# Redesigning an antibody Fv against Bacillus subtilis YkzF

Target, from the uncharacterized protein YkzF: MRMSLIGERFTEEEQKLLLNILINHEYAIELLSSEINDIETGTKNVDGTTYKKLVTLYDRFRFEN

Starting Fv: VH: QVQLVQSGAEVKKPGASVKVSCKAFGYTFRAAYDHWVRQAPGQGLEWVGWITTVTGEIRYAQKFQGRVTMTRDTSISTAYMELSRLRSDDTAVYYCARVDYSTPGGAAKYWGQGTMVTVSS VL: DIQMTQSPSSVSASVGDRVTIACQASQSISSYLNWYQQRPGKAPQLLIYKASNLESGVPSRFSGSGSGTDFTLTINSLQPEDFATYYCQQGYSSSFTFGGGTKLEIK

Structure prediction before any mutation:
Amino acid sequence: MRMSLIGERFTEEEQKLLLNILINHEYAIELLSSEINDIETGTKNVDGTTYKKLVTLYDRFRFEN
Amino acid sequence: QVQLVQSGAEVKKPGASVKVSCKAFGYTFRAAYDHWVRQAPGQGLEWVGWITTVTGEIRYAQKFQGRVTMTRDTSISTAYMELSRLRSDDTAVYYCARVDYSTPGGAAKYWGQGTMVTVSS
Amino acid sequence: DIQMTQSPSSVSASVGDRVTIACQASQSISSYLNWYQQRPGKAPQLLIYKASNLESGVPSRFSGSGSGTDFTLTINSLQPEDFATYYCQQGYSSSFTFGGGTKLEIK
Repeated sequence: MRMSLIGERFTEEEQKLLLNILINHEYAIELLSSEINDIETGTKNVDGTTYKKLVTLYDRFRFEN
Repeated sequence: QVQLVQSGAEVKKPGASVKVSCKAFGYTFRAAYDHWVRQAPGQGLEWVGWITTVTGEIRYAQKFQGRVTMTRDTSISTAYMELSRLRSDDTAVYYCARVDYSTPGGAAKYWGQGTMVTVSS
Repeated sequence: DIQMTQSPSSVSASVGDRVTIACQASQSISSYLNWYQQRPGKAPQLLIYKASNLESGVPSRFSGSGSGTDFTLTINSLQPEDFATYYCQQGYSSSFTFGGGTKLEIK
């Protein structure tokens, strides 16, 4: 899997900090919901593999909290 | 505009199994939890469990562990709930209810019409 | 499981009255509290999601408030069609739970 645009703009230490903040933020699940909605309504286009990964990530947030 | 249509009423004897279906219409492909909720006559709503539409993940209420099986057939947009070893206190209306991943808060916007399951000796 | 306690279990009121129904969670559920109306012989219908957001088509006399553990459904200027049972439901955990219901009887 290719690292995101973040990997090109930020050091590994900065990426780790950003990820930790996002994962622990109370709005993380709402951001995932919004992304899923945008894909499902056609506002954003992603391939089916990426879509299924986002859905799986949503599940992990719900199961592991 | 989503519609959930459930299979018809069932009359069963104690010890039997019942399988209720819930078919979605008017729904373009969306990730969702298909919940099952039952309501005994004159009683409140009781959550039975859910199955997800995309990944097939399952969660059952503790009370039903070992007696309930939830499955899905994505090719016909249908979810199923099977309850085994029925007893008289399983008599209830069984509802399917859909919660889209895109609607945070876990709110069930779409409900089936209900399936009456009567268990009598 | 997160326990949801609804009060009162029933209420009688007149057309035009203001009715308040309470729901309390056994632990914080943030704002992940939803309200449903169920008329006799019908499936429940979503009224309010995430504590305070009216579902499309729900009259503005319905309102919700609260966060954490204490939540309230209010019906202003009660109408005859509001005769129903009302349920709260937490959507915070992956295992849903419902309150016991509040039966609203109109005199």

The site lay on target helices, where the nonpolar surfaces of Ile36, Tyr51, Val55, Tyr58 and Phe63 were mixed with the charges of Glu40, Lys52, Asp59 and Arg62. All structures and binding effects described here were inferred by computation, not observed.

Binder residues carry the label VH or VL, and unlabelled residues belong to the target. Numbering is sequential along each chain. Each variant was made from the template, the best design up to that point.

## Variant 1

VH Tyr33Glu and VH Tyr101Lys replaced two rings that lay against Tyr58 and hydrogen-bonded to Asp59. VL Lys50Tyr removed a salt bridge to Glu30, and VL Gly91Trp enlarged a residue whose backbone bonded to Arg62.

The variant ranked level with the template and was set aside. VH Glu33 paired with Arg62 and VH Lys101 with Asp59, while VL Tyr50 rested on Tyr27 and Glu30, and VL Trp91 on Ile29 and Arg62. These contacts may simply have balanced those lost.

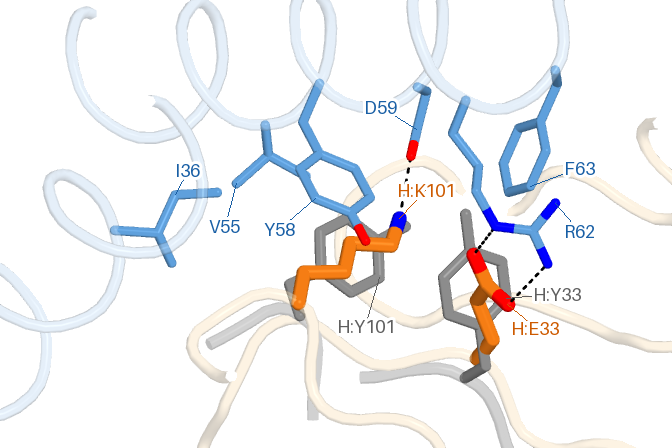
VH Tyr101Lys and VH Tyr33Glu near Asp59 and Arg62, with old side chains gray, new ones orange and target residues blue. The close-ups each come from a single predicted structure, whose polar contacts are dashed; the discussion ignores those that don't recur across predictions.

## Variant 2

VH Tyr33Glu and VH Tyr101Leu changed the same two tyrosines. VH Thr52Ser shortened a residue grazing Asp59, and VL Gly91Asp put an acid beside Arg62.

The result was a predicted loss, with no reliable model of the complex. Removing both hydrogen bonds to Asp59 while adding negative charge may have been responsible.

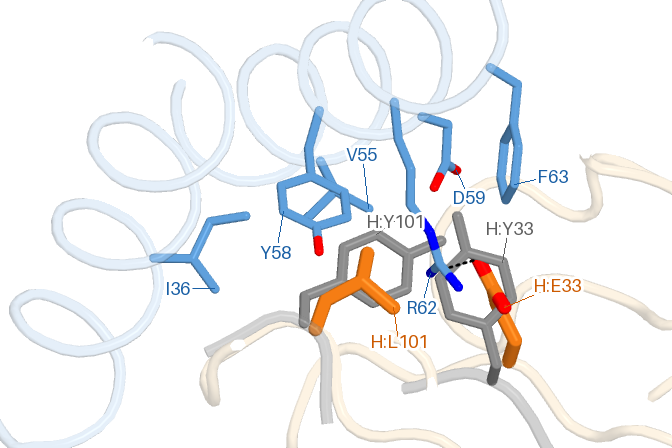
VH Tyr101Leu and VH Tyr33Glu with Tyr58, Asp59 and Arg62.

## Variant 3

VH Arg30Leu removed a salt bridge to Glu40, VH Tyr101Leu replaced the ring lying across Ile36, Val55, Tyr58 and Asp59, and VH Ser102Gly deleted a side chain touching Asn37.

Predicted binding hardly moved, so the template stayed. Both leucines kept some packing, and the VH Gly102 backbone bonded to Tyr58, perhaps offsetting the lost polar contacts.

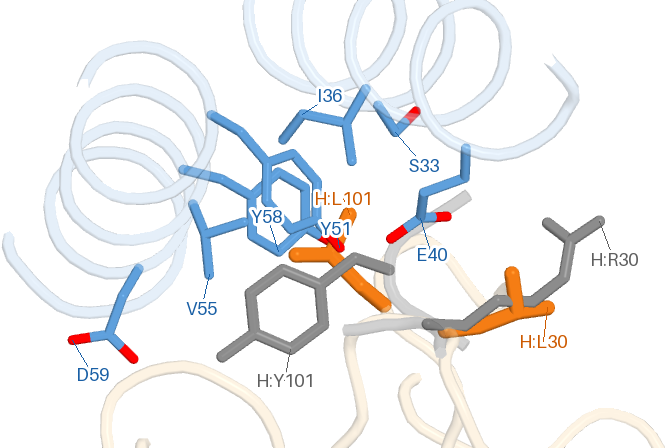
VH Tyr101Leu and VH Arg30Leu with Ile36, Glu40, Val55 and Tyr58.

## Variant 4

VH Tyr33Arg replaced a partner of Tyr58 and Asp59. It came with VH Thr52Val, at the edge of Asp59, and VL Tyr32Gln, whose original ring brushed Ile29, Glu30 and Arg62.

This variant ranked worse. It could not be placed confidently on the target, so no contacts explained the loss.

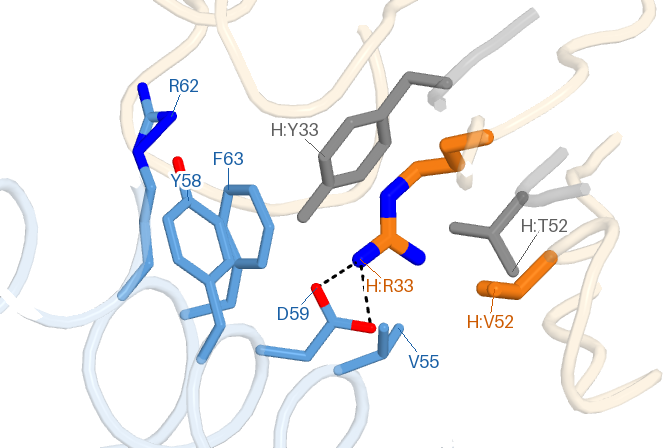
VH Tyr33Arg and VH Thr52Val with Tyr58, Asp59 and Arg62.

## Variant 5

VH Phe29Asn removed a ring resting on Tyr51, VH Arg30Tyr replaced the charged partner of Glu40, and VL Ser93Asn altered a residue whose backbone bonded to Arg62.

The model registered no clear change, and none was kept. VH Tyr30 and VL Asn93 bonded to the backbones of Glu40 and Asn65, respectively. Weaker contact with Tyr51, and the separation of VH Tyr101 from Asp59, may have cancelled these additions.

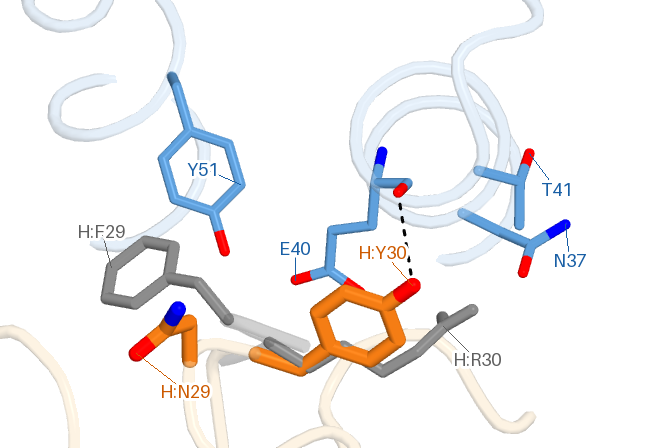
VH Arg30Tyr and VH Phe29Asn with Glu40 and Tyr51.

## Variant 6

Three substitutions fell in CDR-H3: VH Tyr101Glu at the ring spanning Ile36, Val55, Tyr58 and Asp59, VH Ser102Thr against Asn37, and VH Pro104Tyr at a position without steady contact.

Together they were expected to hurt binding, and no dependable pose emerged. Glutamate at VH 101 was a plausible cause, since it would bring a negative charge to a largely nonpolar patch beside Asp59.

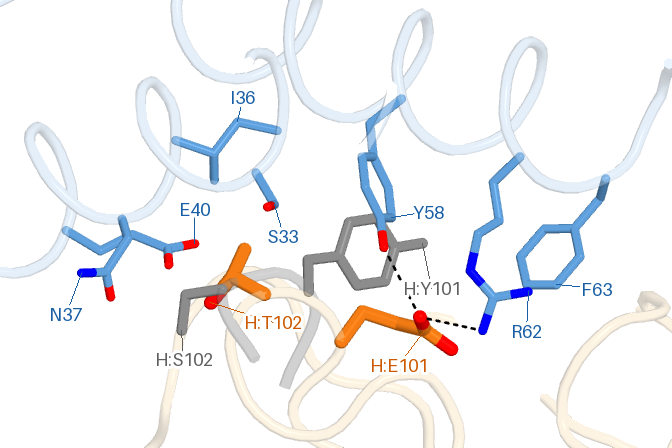
VH Tyr101Glu and VH Ser102Thr with Ile36, Asn37 and Tyr58.

## Variant 7

VH Tyr33Arg again replaced the ring touching Tyr58 and Asp59, now alongside VH Thr103His and VH Gly106Asp, at two positions with no steady target contact.

A slight predicted gain made this the template. VH Arg33 formed a salt bridge with Asp59 and lay against Phe63, but also approached the like charge of Arg62. VH Asp106 paired with Arg62, while VH His103 made no lasting contact. The new acid may have eased repulsion between the arginines, a support missing from variant 4.

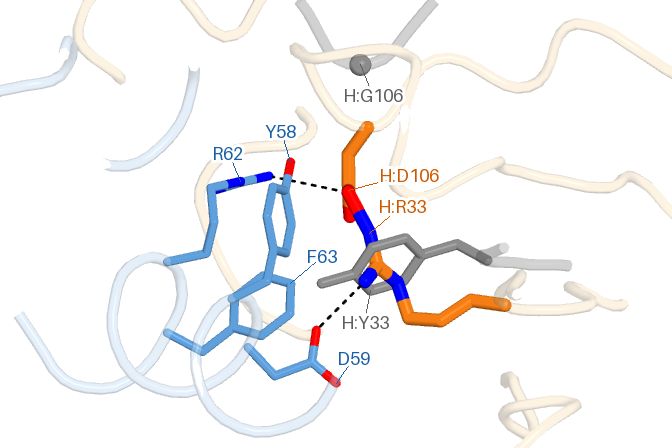
VH Tyr33Arg and VH Gly106Asp with Asp59, Arg62 and Phe63.

## Variant 8

VH Arg30Ser shortened a partner of Asn37 and Glu40, VH Gly105Trp added bulk at the fringe of Arg62, and VL Ser31His changed a residue lacking steady contact.

The ranking was essentially unchanged, as was the template. VH Trp105 reached Ile29, Glu30 and Arg62, but VH Ser30 and VH Ala31 no longer held Glu40, suggesting a trade between two loops.

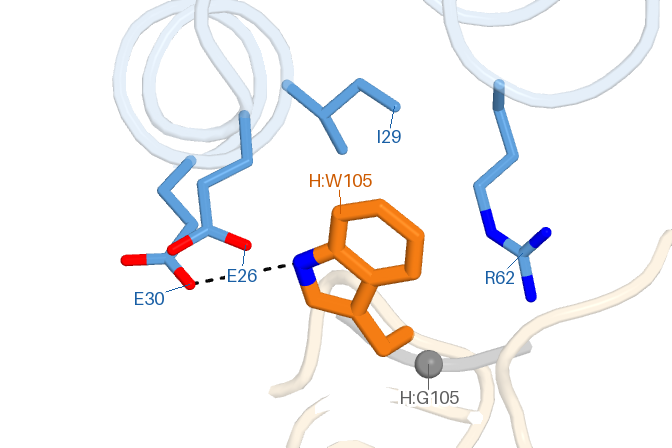
VH Gly105Trp with Ile29, Glu30 and Arg62.

## Variant 9

VH Phe29Tyr and VL Gly91Asp changed residues whose backbones bonded to Tyr51 and Arg62, respectively. VH Gly105Ser lay at the edge of Arg62, and VL Ser94Ala against Phe63.

The set was predicted to improve binding and was carried forward. VL Asp91 kept the backbone bond and added a salt bridge to Arg62. VL Ala94 offered Phe63 a nonpolar methyl group, VH Tyr29 rested on Tyr51, and VH Ser105 skimmed Tyr58. The salt bridge probably contributed, although the same acid had not rescued variant 2.

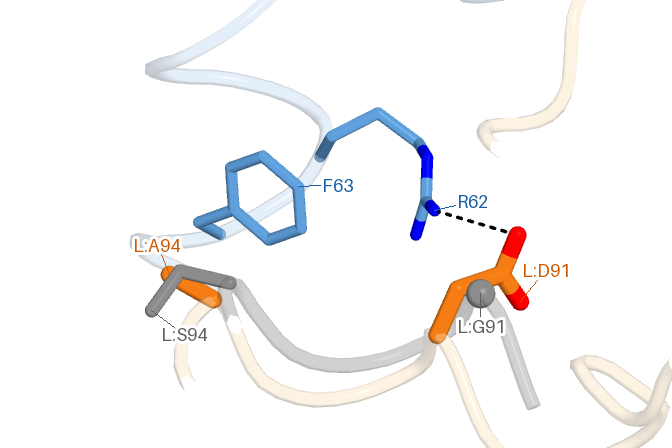
VL Gly91Asp and VL Ser94Ala with Arg62 and Phe63.

## Variant 10

VH Ser105Gln lengthened a residue skimming Tyr58, VL Tyr92Leu replaced a ring lightly touching Arg62 and Phe63, and VL Ala94Leu enlarged a contact with Phe63.

By the model, this variant was less likely to bind. VH Gln105 had no steady contact, yet the VL Leu92 backbone bonded to Arg62. VL Leu94 met Phe63 while VL Phe96 lost it, so the larger side chain may have displaced its neighbour.

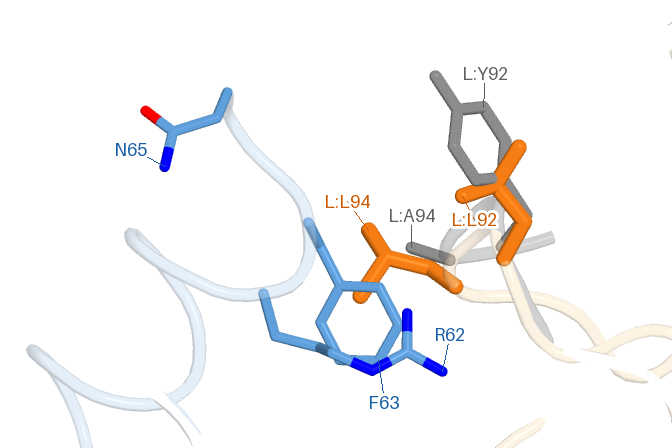
VL Tyr92Leu and VL Ala94Leu with Arg62, Phe63 and Asn65.

## Variant 11

VH Arg30Asn and VL Asp91Gln neutralized the partners of Glu40 and Arg62. VH Tyr101Leu removed the ring on Val55 and Tyr58, and VL Phe96Met the ring on Phe63.

A large predicted loss followed, and the pose was uncertain. Giving up two salt bridges and two aromatic contacts at once was probably too costly, though their shares could not be separated.

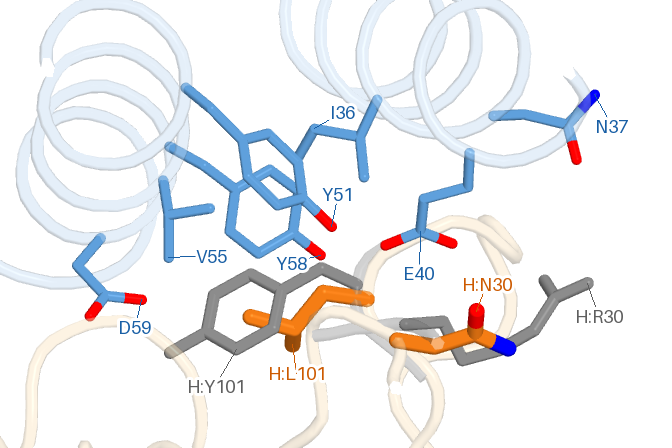
VH Tyr101Leu and VH Arg30Asn with Glu40, Val55, Tyr58 and Asp59.

## Variant 12

VH Asp34Ile changed a residue with no steady target contact, and VH Thr52Val one that only grazed Asp59.

The pair ranked better and entered the template. Direct contacts did not explain this: VH Ile34 stayed off the target, and VH Val52 merely brushed Val55 and Asp59. Elsewhere, the VH Ser102 backbone gained a bond to Ser33, and VH Asp106 settled against Tyr58. The nonpolar replacements may have helped position the loops, although VH Val52 had also appeared in the poorer variant 4.

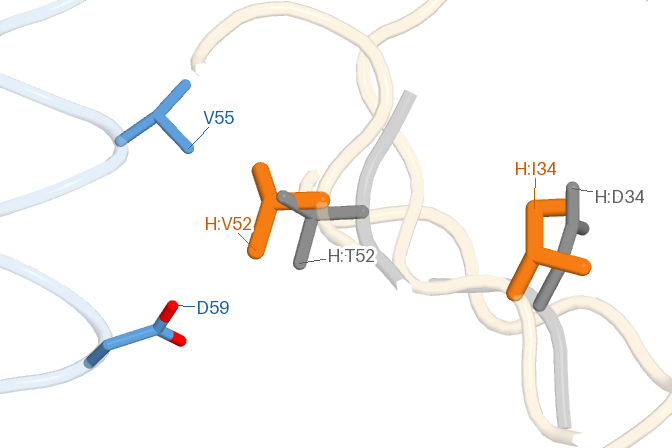
VH Thr52Val and VH Asp34Ile with Val55 and Asp59.

## Variant 13

VH Thr55Tyr enlarged a residue just reaching Lys52 and Thr56. VH Ser102Tyr replaced one that touched Asn37 and bonded through its backbone to Ser33.

Neither gain nor loss was predicted, and the template stood. VH Tyr55 covered Lys52, Val55 and Thr56 and bonded to Asp59. However, CDR-H3 lost hydrogen bonds to Ser33 and Tyr58, possibly erasing any benefit.

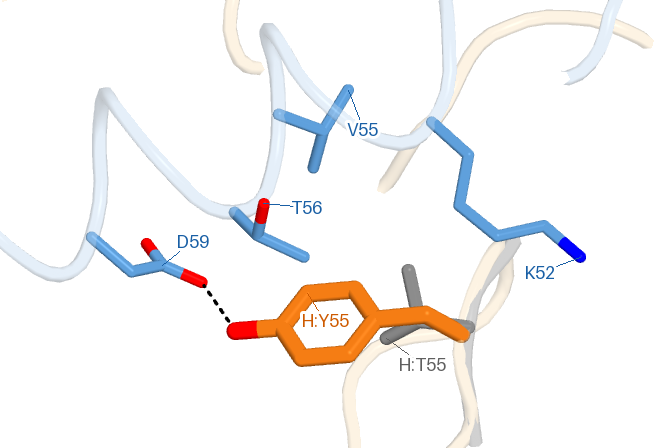
VH Thr55Tyr with Lys52, Val55, Thr56 and Asp59.

## Variant 14

VH Arg30Tyr replaced a side chain lying against Glu40, and VL Ser93Arg one in faint contact with Phe63.

Binding was expected to suffer slightly. VH Tyr30 bonded to the Glu40 backbone, and VL Arg93 remained peripheral. The contacts offered no clear reason for the decline.

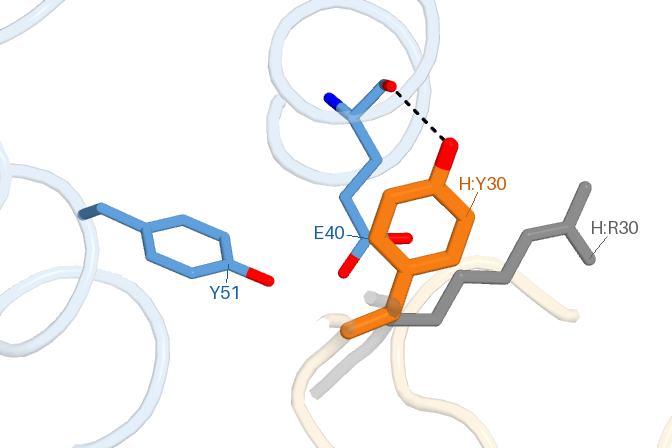
VH Arg30Tyr with Glu40 and Tyr51.

## Variant 15

VH Tyr101Leu removed the ring that covered Ile36, Val55 and Tyr58 and bonded to Asp59. VL Ala94Tyr enlarged the small residue against Phe63.

The variant ranked far worse. VL Tyr94 still met Phe63, but VH Leu101 scarcely reached its patch, and VH residues 101 to 103 all lost their backbone bonds to Ser33. Leucine may have failed to seat this loop. It had been tolerated in variant 3, beside a glycine and on an earlier template, so context or VL Tyr94 probably mattered too.

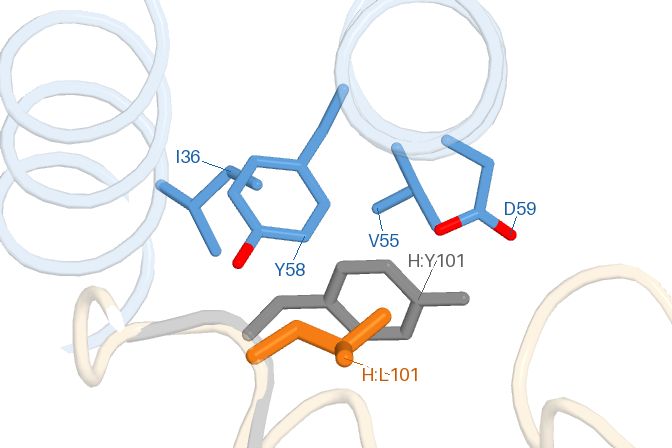
VH Tyr101Leu with Ile36, Val55, Tyr58 and Asp59.

## Variant 16

VH Arg33Phe and VH Asp106Val removed salt bridges to Asp59 and Arg62. VH Ser102Tyr changed a partner of Ser33 and Asn37, and VH Pro104Asn a residue grazing Ser33.

These substitutions were predicted to impair binding severely. VH Phe33 made only glancing contacts, VH Val106 retained just Tyr58, and VH Ala31 lost its backbone bonds to Glu40 and Tyr51. New hydrogen bonds from VH Asn104 to Ser33, Tyr58 and Arg62 apparently could not compensate.

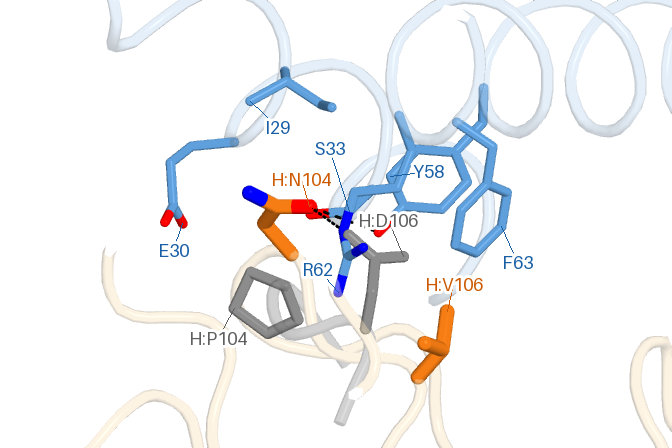
VH Pro104Asn and VH Asp106Val with Ser33, Tyr58 and Arg62.

## Variant 17

VH Arg30His changed the residue against Glu40, and VH Val54Glu put an acid where valine had touched Lys52 and Val55.

The outcome was a predicted loss. VH His30 bonded to the Glu40 backbone, but VH Ala31 lost its own bond to that residue. VH Glu54 lay against Tyr51 and Lys52 without a salt bridge, so it may have surrendered the Val55 contact for little return.

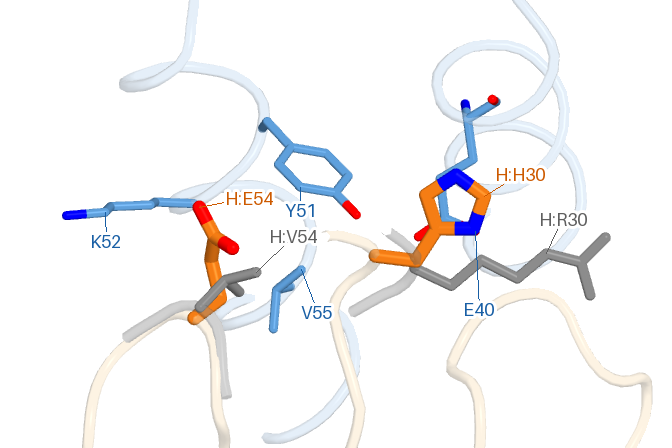
VH Arg30His and VH Val54Glu with Glu40, Tyr51, Lys52 and Val55.

## The resulting design

Variant 12 was the best overall, accumulating the substitutions of variants 7, 9 and 12. It ranked far better than the starting Fv, and its interface was predicted with moderate confidence.

Final Fv: VH: QVQLVQSGAEVKKPGASVKVSCKAFGYTYRAARIHWVRQAPGQGLEWVGWIVTVTGEIRYAQKFQGRVTMTRDTSISTAYMELSRLRSDDTAVYYCARVDYSHPSDAAKYWGQGTMVTVSS VL: DIQMTQSPSSVSASVGDRVTIACQASQSISSYLNWYQQRPGKAPQLLIYKASNLESGVPSRFSGSGSGTDFTLTINSLQPEDFATYYCQQDYSASFTFGGGTKLEIK

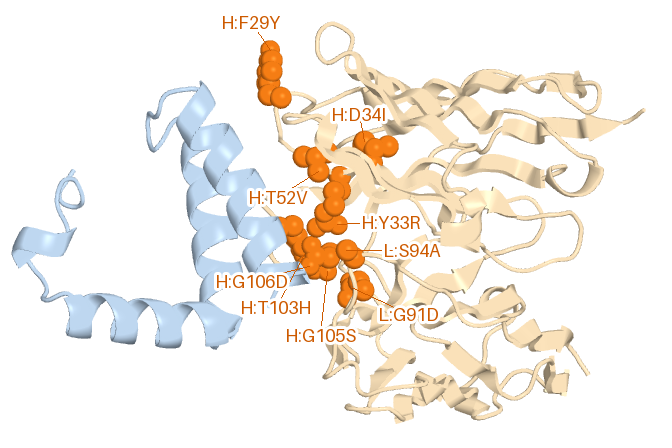
The whole final complex, with the target pale blue, the binder pale orange and side chains differing from the start as orange spheres.

## What the predictions favored

The predictions favored complementary charges around Asp59 and Arg62: arginine at VH 33 for the former, supported by aspartates at VH 106 and VL 91 for the latter. They also favored keeping tyrosine at VH 101, whose ring covered Ile36, Val55 and Tyr58, whose hydroxyl reached Asp59, and whose backbone joined those of VH 102 and VH 103 in bonding to Ser33.

Around this core, the preferred side chains were nonpolar: a small alanine at VL 94 beside VL Phe96 for Phe63, valine at VH 54 for Lys52 and Val55, and VH Ile34 with VH Val52 in apparent supporting roles. The VH Ala31 backbone held Glu40 and Tyr51.

The combinations to avoid, by the model, removed the central salt bridges, placed acids at VH 54 or VH 101, enlarged VL 94, or traded VH Tyr101 for leucine in the later templates. Extra aromatic contacts at the rim brought no predicted gain. Because every variant carried several substitutions, these preferences applied more securely to combinations than to single residues.